Antibody variants against 30S ribosomal protein S7

The surface this antibody covers on 30S ribosomal protein S7 is mostly helical, with stretches of loop and a little strand. Acidic and basic side chains lie there among polar groups and exposed hydrophobic ones.

The target sequence is: MKNCKKKAQYLTRKFINHLMLDGKKQKAEKIFVESLNLIYEKEKKDCLTVFFRALENSKPLVEIRSIRRGGATYQVPIPIHENRSLSLAIKWLINAARKKGSFTAFNLSITLLKASKNQGDCIKKREAIHKVALKNRSFVHFRRF

The starting antibody Fv is: VH: QVQLQESGPGLVKPSETLSLTCTVSGFSNDNPSLHWVRQAPGKGLEWLGVIYQGTSTYYNTPFTSRLTISVDTSKNQFSLKLSSVTAADTAVYYCAREEFNALSHWGQGTLVTVSS VL: EIVLTQSPDFQSVTPKEKVTITCRASQSVGMSLHWYQQKPDQSPKLLIKHAFFLESGIPSRFSGSGSGTDFTLTINSLEAEDAATYYCQQWWRESLTFGQGTKLEIK

Backbone model:
Amino acid sequence: MKNCKKKAQYLTRKFINHLMLDGKKQKAEKIFVESLNLIYEKEKKDCLTVFFRALENSKPLVEIRSIRRGGATYQVPIPIHENRSLSLAIKWLINAARKKGSFTAFNLSITLLKASKNQGDCIKKREAIHKVALKNRSFVHFRRF
Amino acid sequence: QVQLQESGPGLVKPSETLSLTCTVSGFSNDNPSLHWVRQAPGKGLEWLGVIYQGTSTYYNTPFTSRLTISVDTSKNQFSLKLSSVTAADTAVYYCAREEFNALSHWGQGTLVTVSS
Amino acid sequence: EIVLTQSPDFQSVTPKEKVTITCRASQSVGMSLHWYQQKPDQSPKLLIKHAFFLESGIPSRFSGSGSGTDFTLTINSLEAEDAATYYCQQWWRESLTFGQGTKLEIK
């Protein structure tokens, strides 16, 4: 039986694996757990709800690919599956947390909290990609199968 | 192929607890969210809340004191309980799965009537 | 909470005409605005997600546009089967909200 505890472990494990540097899983786990504790202390809300919202809000529907057709290059929106969009969201959240200077549990906690409220760099990136997709929606028929 | 089906009693007496289940098939490894939405007869859609499969819930503000959404992992069933019901809670109740912040898959809905 | 206001509430339309339904949000929701169709005695059905992404299996006569606070759903050459109530939906902040609905009937 696939239950909710296995789902929560899968998503947190997947996030921790992307967070890990040089095989230092225990360090990544400490940073992640501490970031969740900081979220709870600030919001007095279920910190896993914030984490899941941050992931869901950060998922893009498409990627933009450059495709050559008839001697010209077009920026073509390509629909992506949820597995790929989840991996992108995780990578974007981690990158946003690292851009705040030294990587700390505090920076990760702020990044996750902002994303859960549709704020911050990850949301801006998703929205920018969706804007490009709207602008180039007529080129969808050029996508590679 | 996610499929959703609501079930429960169609008639509930005032002041009692409305209790519904949603059976989900077509399991996925992504992070699905299951929502409950209701619609009073002749009225619009009203969001009740969400559960992130088995872990975390978030309820629409008017319902925070009366609403409980839970999961029975042994049966792969999601439950809604709404306490202290009145005639205003008469509605069709839907469960729905979220994908990309949109409700992509809906059950058929089940009518619950609150009447003496 | 973000309030979604649709216009019109009701419209009686002739087949093959172009129909436009609007949704205005009380504050910006980016492009995170979704459209549903509900036929009588049926569940809502997702038509468009994130302002303009057409859901799989939805006819190409449906399209969406907008960002921020002002959004439109367009039916280009109305069919009889398009008689339904249409809802917009957002979940940008705390609460997921729907518009009040727009009912289309065939003349």

Every structure and binding outcome here is computed, and none is measured. Numbering runs sequentially along each chain and follows no antibody scheme. Binder residues carry VH or VL, and residues without that tag belong to the target. Each mutant is made from, and compared with, the best design so far, which we call the parent.

Which better describes the VH N101T mutant: a stronger predicted binder than the parent, or a weaker one? A far weaker one. In the parent, VH Asn101 in CDR-H3 hydrogen-bonds to the target's Asn57. Threonine is also polar, but it is shorter and branches near the backbone, so it may fail to reach that partner. The mutant cannot be placed reliably on the target, which leaves its contacts unknown. We keep the asparagine.

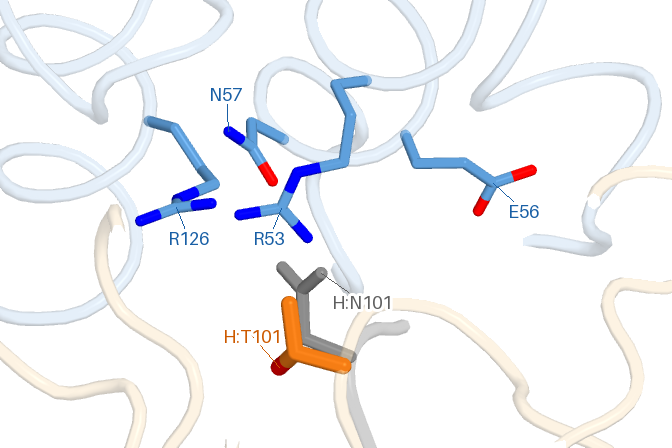
VH N101T laid onto the parent's pose, with the old side chain gray, the new one orange, and target Arg53, Glu56, Asn57 and Arg126 blue. Each close-up shows one of several predicted models, with close polar atoms joined by dashes; the text counts only contacts that most of the models share.

Compare the mutant carrying VH F100I and VL W91H with the parent: which is predicted to bind more tightly? The parent, by a wide margin. VH Phe100 in CDR-H3 lies against Lys59, Pro60, Leu61 and Ser85, while VL Trp91 in CDR-L3 rests on Arg53. Both replacements shrink a large aromatic side chain and plausibly cost packing, but the mutant has no dependable bound model, and we cannot divide the blame.

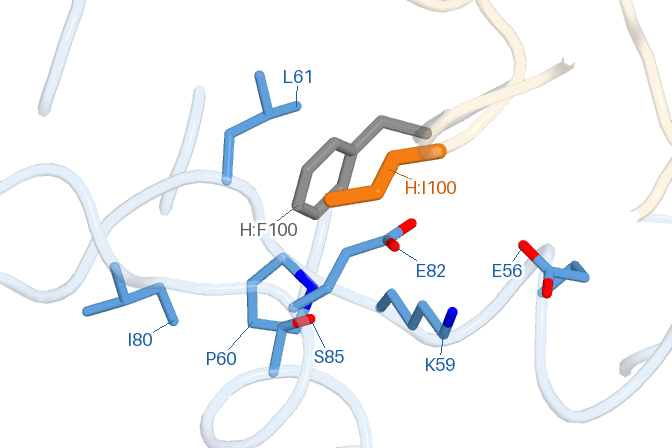
VH F100I laid onto the parent's pose, near target Lys59, Pro60, Leu61 and Ser85.

Can you tell me whether VH E99I improves the predicted affinity? No, it drops sharply. VH Glu99 in CDR-H3 sits close to the target's Glu82, so removing its negative charge might sound helpful. Isoleucine, though, offers a carboxylate no polar partner, and its branched shape may suit the loop poorly. With the mutant's position uncertain, that remains conjecture, and the parent stays.

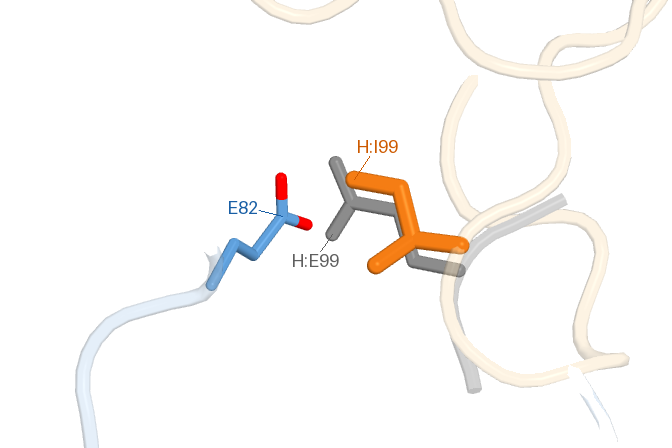
VH E99I beside target Glu82.

True or false: VL W92L would boost the predicted affinity? False; it goes down. VL Trp92 in CDR-L3 hydrogen-bonds to Asn118 through its backbone and leans on Asn118 and Glu127. Leucine could in principle keep a backbone bond, so the loss of the broad ring is a likelier cause, although no trustworthy pose emerges to confirm it. The tryptophan stays.

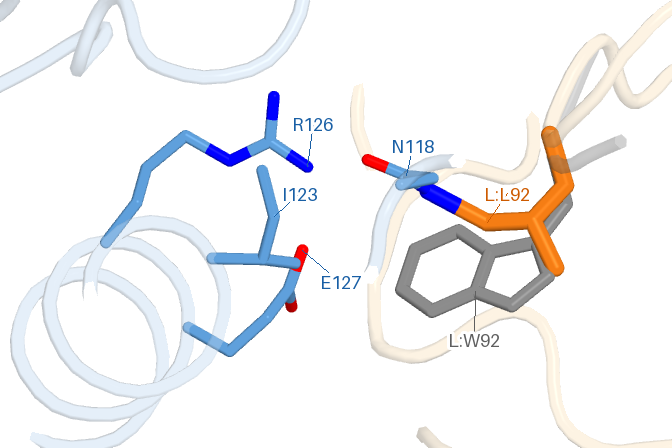
VL W92L with target Asn118, Ile123, Arg126 and Glu127.

Is the mutant with VH N29V and VL W91H a stronger or weaker binder than the parent? Much weaker, by prediction. VH Asn29 in CDR-H1 only grazes Lys7 and Tyr10, and the mutant's own contacts are unresolved. Both mutants containing VL W91H fare badly, which casts suspicion on removing the tryptophan from Arg53, but neither tests that replacement alone.

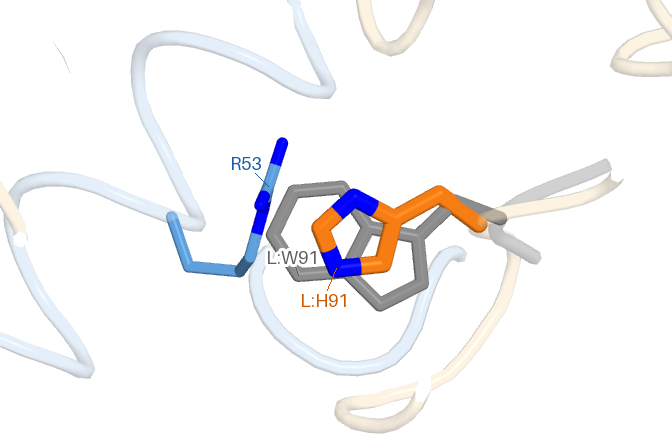
VL W91H beside target Arg53.

How would you describe the mutant with VH G54N and VH S56T: stronger than the parent, or weaker? It is predicted to be far weaker. In CDR-H2, VH Gly54 just brushes Cys4, while VH Ser56 hydrogen-bonds to Asp46 and to the backbone of Thr49. Glycine permits unusual backbone angles and serine fits tight spaces, so added bulk at either position might disturb the loop. The modelling settles on no clear arrangement, and we keep neither replacement.

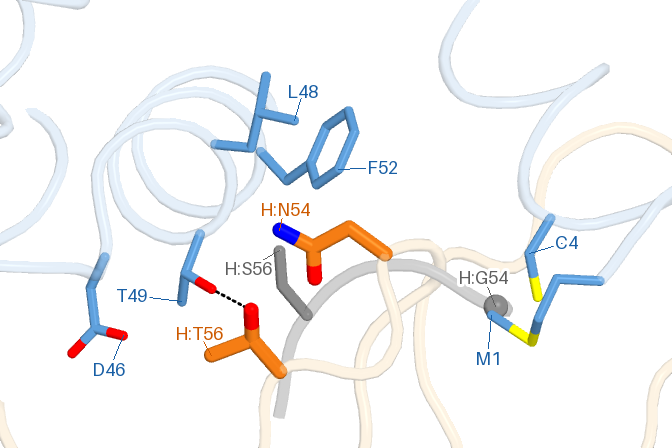
VH G54N and VH S56T near target Cys4, Asp46, Thr49 and Phe52.

Set the mutant with VH Y58E and VH E99S beside the parent: which is expected to bind more tightly? The mutant, by a large margin, and it becomes the parent. VH Tyr58 in CDR-H2 has no consistent contact, whereas the glutamate replacing it rests against Thr49. VH Ser99 exchanges a like-charge encounter with Glu82 for a hydrogen bond, and VH Tyr52 gains a hydrogen bond to Arg53. Unlike isoleucine, serine both removes the charge and supplies a small polar partner. That is an appealing explanation, but the credit belongs to the pair.

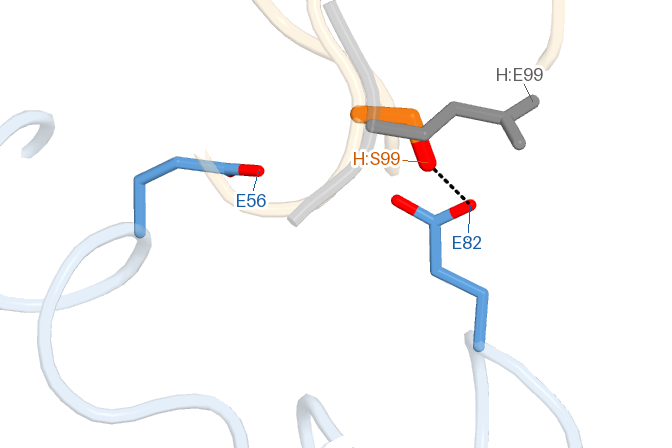
VH E99S with target Glu56 and Glu82.

Would you say that VH Y52L with VH Q53H improves the affinity? Yes, predicted affinity improves, and both CDR-H2 replacements carry forward. VH Leu52 gives up the tyrosine's hydrogen bond to Arg53 but packs against that residue, as well as Thr49 and Phe52. Where VH Gln53 hardly reaches Lys7, the histidine ring meets Lys7, Leu11 and Phe52. VH Asn31 and VH Val71 also pick up contacts with Cys4. The fuller packing seems to outweigh losses elsewhere, including the bond from VH Ser56 to Asp46.

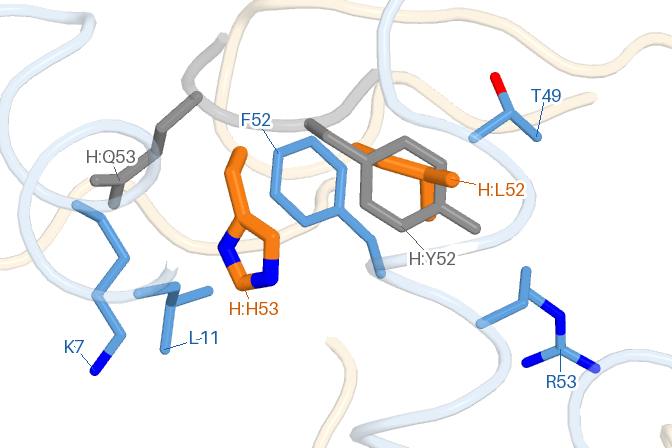
VH Y52L and VH Q53H with target Lys7, Leu11, Thr49, Phe52 and Arg53.

True or false: VH F100Y with VL S32N would raise the affinity? False; predicted affinity stays about level, and the parent is retained. VH Tyr100 keeps most of the phenylalanine's packing and adds a hydrogen bond to Ser85. In CDR-L1, VL Ser32 hydrogen-bonds to Arg126, whereas asparagine loses that bond and merely skims Asn118. A gain may cancel a loss, or both replacements may matter little.

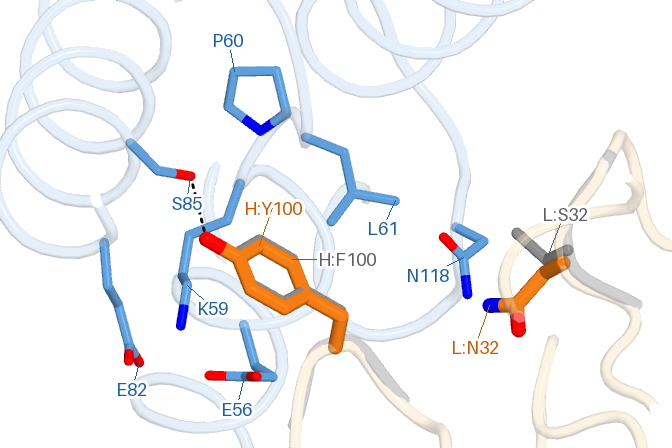
VH F100Y and VL S32N with target Lys59, Leu61, Ser85 and Asn118.

Do VH S56P and VL F52L together make a stronger or weaker binder? A much weaker one in the prediction, so both are dropped. VH Pro56 touches Asp46, Leu48, Thr49 and Phe52 but lacks the serine's hydrogen bond to Thr49. In CDR-L2, VL Leu52 still meets Ala133 and Leu134 but falls short of Arg137, which the phenylalanine reaches. Contacts with Cys4 and Lys7 also slip away. Proline's rigidity, the missing hydroxyl or the missing ring could each contribute.

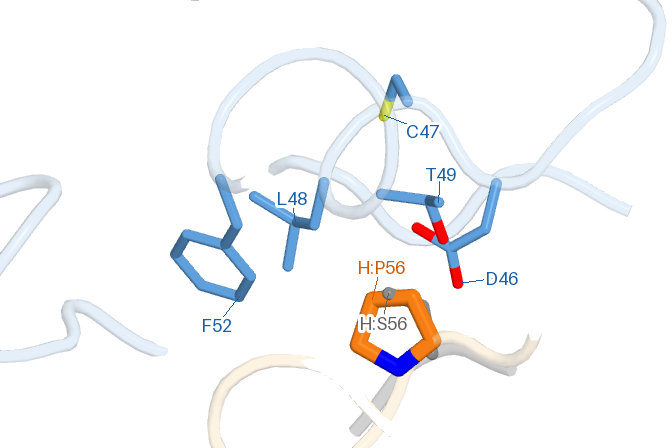
VH S56P with target Asp46, Leu48, Thr49 and Phe52.

Which fits the mutant with VH L52F and VH S56Y: stronger predicted binding than the parent, or weaker? Far weaker, and the parent stands. VH Phe52 touches the same residues as the leucine, while VH Tyr56 spreads over Asp46, Leu48, Thr49 and the target's Phe52 without the serine's hydrogen bond. Further away, VH Phe100 loses its backbone bond to Glu56 and its contact with Glu82. Perhaps the extra bulk in CDR-H2 shifts the way CDR-H3 sits.

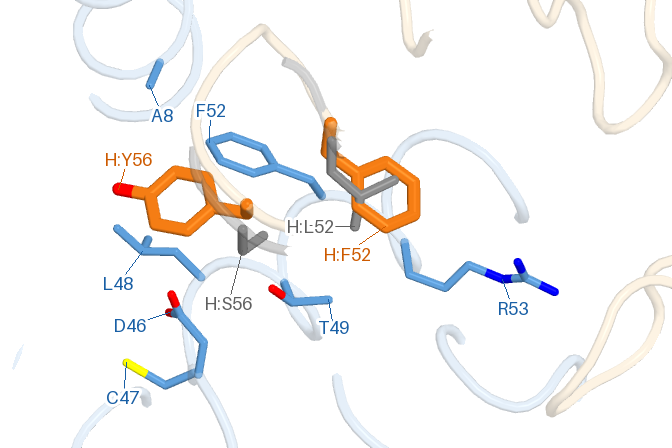
VH L52F and VH S56Y with target Asp46, Leu48, Thr49, Phe52 and Arg53.

Compare the VH E98Q mutant with the parent: which is modelled to bind more tightly? The mutant, and it takes over as parent. VH Glu98 in CDR-H3 holds a negative charge near the target's Glu56. Glutamine has almost the same shape but is neutral, and it hydrogen-bonds to Glu56 and packs against it. Backbone bonds also form from VH Asn101 to Glu56 and from VL Arg93 to Arg53, though contacts with Cys4 are lost. This replacement earns the credit alone, probably by turning repulsion into attraction.

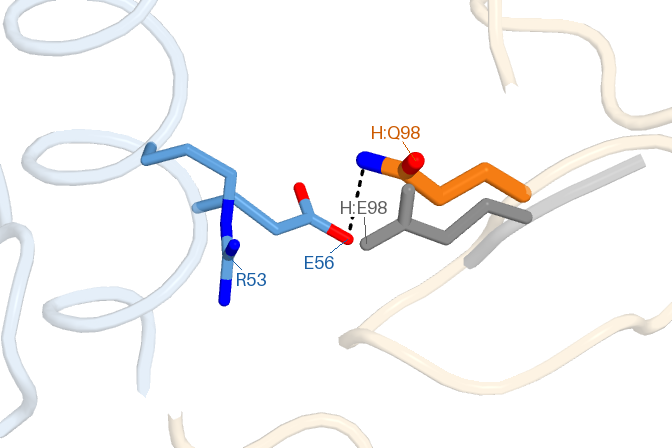
VH E98Q with target Arg53 and Glu56.

Could you tell me whether VL R93V improves the affinity? No, predicted affinity is about steady, and we keep the arginine. VL Arg93 in CDR-L3 hydrogen-bonds to the backbone of Lys117 and, through its own backbone, to Arg53. Valine retains only the packing against Lys117, and VH Leu52 and VL Trp91 lose interactions with Arg53 too. The contacts do not explain why this costs so little.

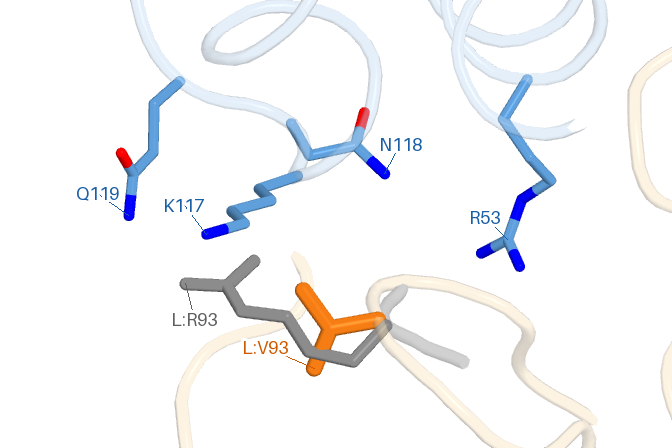
VL R93V with target Arg53, Lys117, Asn118 and Gln119.

True or false: VH Q98K with VL F53M would boost the affinity? False; predicted affinity falls, and neither is kept. VH Lys98 forms a salt bridge with Glu56 in place of the glutamine's hydrogen bond and packing. VL Met53 in CDR-L2 meets Leu61, Val62 and His130, just as the phenylalanine does. A partly buried charge may cost more in shed water than its salt bridge repays, or flexible methionine may fit less well than a flat ring. The pair cannot tell us which.

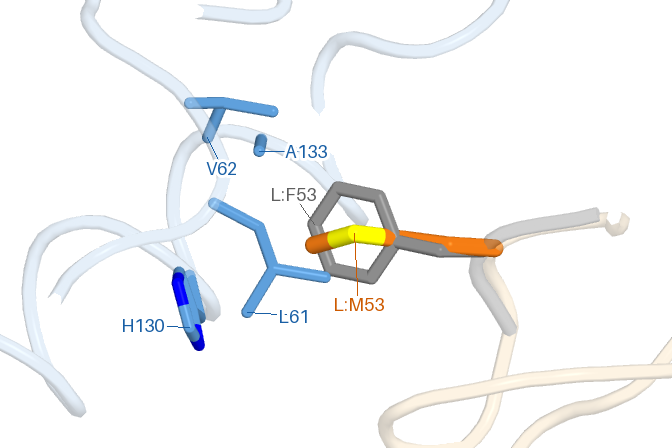
VL F53M with target Leu61, Val62, His130 and Ala133.

Is the mutant with VH F100L and VL W92Y stronger or weaker than the parent? Its predicted binding is far weaker, so we set it aside. VH Leu100 holds on to Glu56, Lys59 and Leu61 but no longer reaches Glu82 or Ser85. VL Tyr92 keeps the tryptophan's contacts with Asn118 and adds a bond to that residue's backbone, while VL Met31 loses its backbone bond to Glu127. The missing ring at VH position 100 is a natural suspect, consistent with the isoleucine and tyrosine mutants, though that position never changes alone.

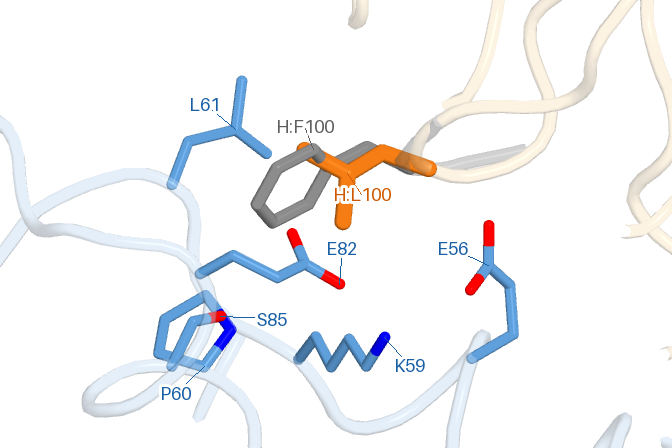
VH F100L with target Glu56, Lys59, Leu61, Glu82 and Ser85.

Which better describes the VL S32R mutant: a stronger predicted binder than the parent, or a weaker one? A far weaker one. VL Ser32 hydrogen-bonds to Arg126, whereas the arginine brings its own positive charge up against that residue. It does bond to Asn57 and the backbone of Glu56, but VH Asn101 loses its bond to Asn57 and VH Gln98 its packing against Glu56. The long side chain appears both to repel the target and to displace useful contacts. The serine stays.

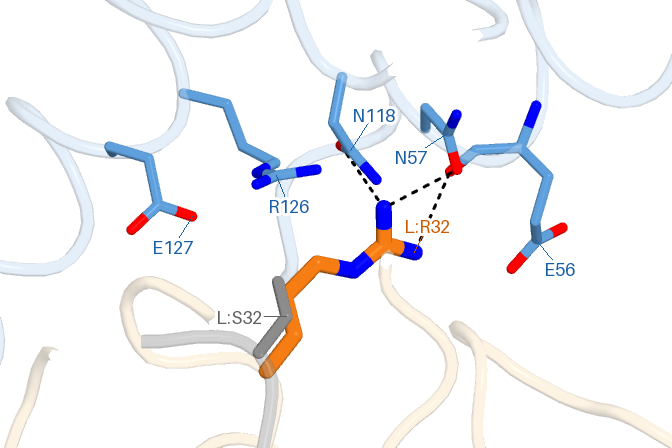
VL S32R with target Glu56, Asn57 and Arg126.

The best design of the series therefore carries VH Y52L, Q53H, Y58E, E98Q and E99S, with VL unchanged. It is predicted to bind far better than the starting design, and its interface is modelled with confidence.

Its sequence is: VH: QVQLQESGPGLVKPSETLSLTCTVSGFSNDNPSLHWVRQAPGKGLEWLGVILHGTSTEYNTPFTSRLTISVDTSKNQFSLKLSSVTAADTAVYYCARQSFNALSHWGQGTLVTVSS VL: EIVLTQSPDFQSVTPKEKVTITCRASQSVGMSLHWYQQKPDQSPKLLIKHAFFLESGIPSRFSGSGSGTDFTLTINSLEAEDAATYYCQQWWRESLTFGQGTKLEIK

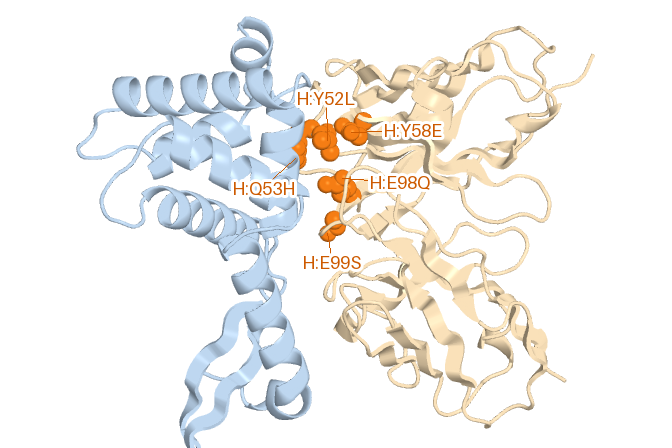
The whole final complex, with the target pale blue, the binder pale orange, and the side chains that differ from the start as orange spheres.

What, then, does this target want? Opposite its acidic Glu56 and Glu82, the predictions favor neutral hydrogen-bonding side chains: glutamine at VH 98 and, on paired evidence, serine at VH 99. Beside them, VH Arg97 forms a salt bridge with Glu82 and VH Asn101 bonds to Asn57. VH 100 appears to need an aromatic ring spanning Lys59, Leu61 and Ser85. Around Leu11, Thr49, Phe52 and Arg53, the favored CDR-H2 combines packing from VH Leu52, VH His53 and VH Glu58 with the small hydroxyl side chain of VH Ser56.

In VL, the predictions favor keeping the phenylalanines at 52 and 53, the tryptophans at 91 and 92, and a small polar residue at 32 facing the target's Arg126, while VL 93 tolerates valine. They argue against placing like charges together, putting isoleucine at VH 99, trading interface rings for smaller side chains, and enlarging VH 56, though much of the evidence on the rings and all of it on VH 56 comes from paired replacements.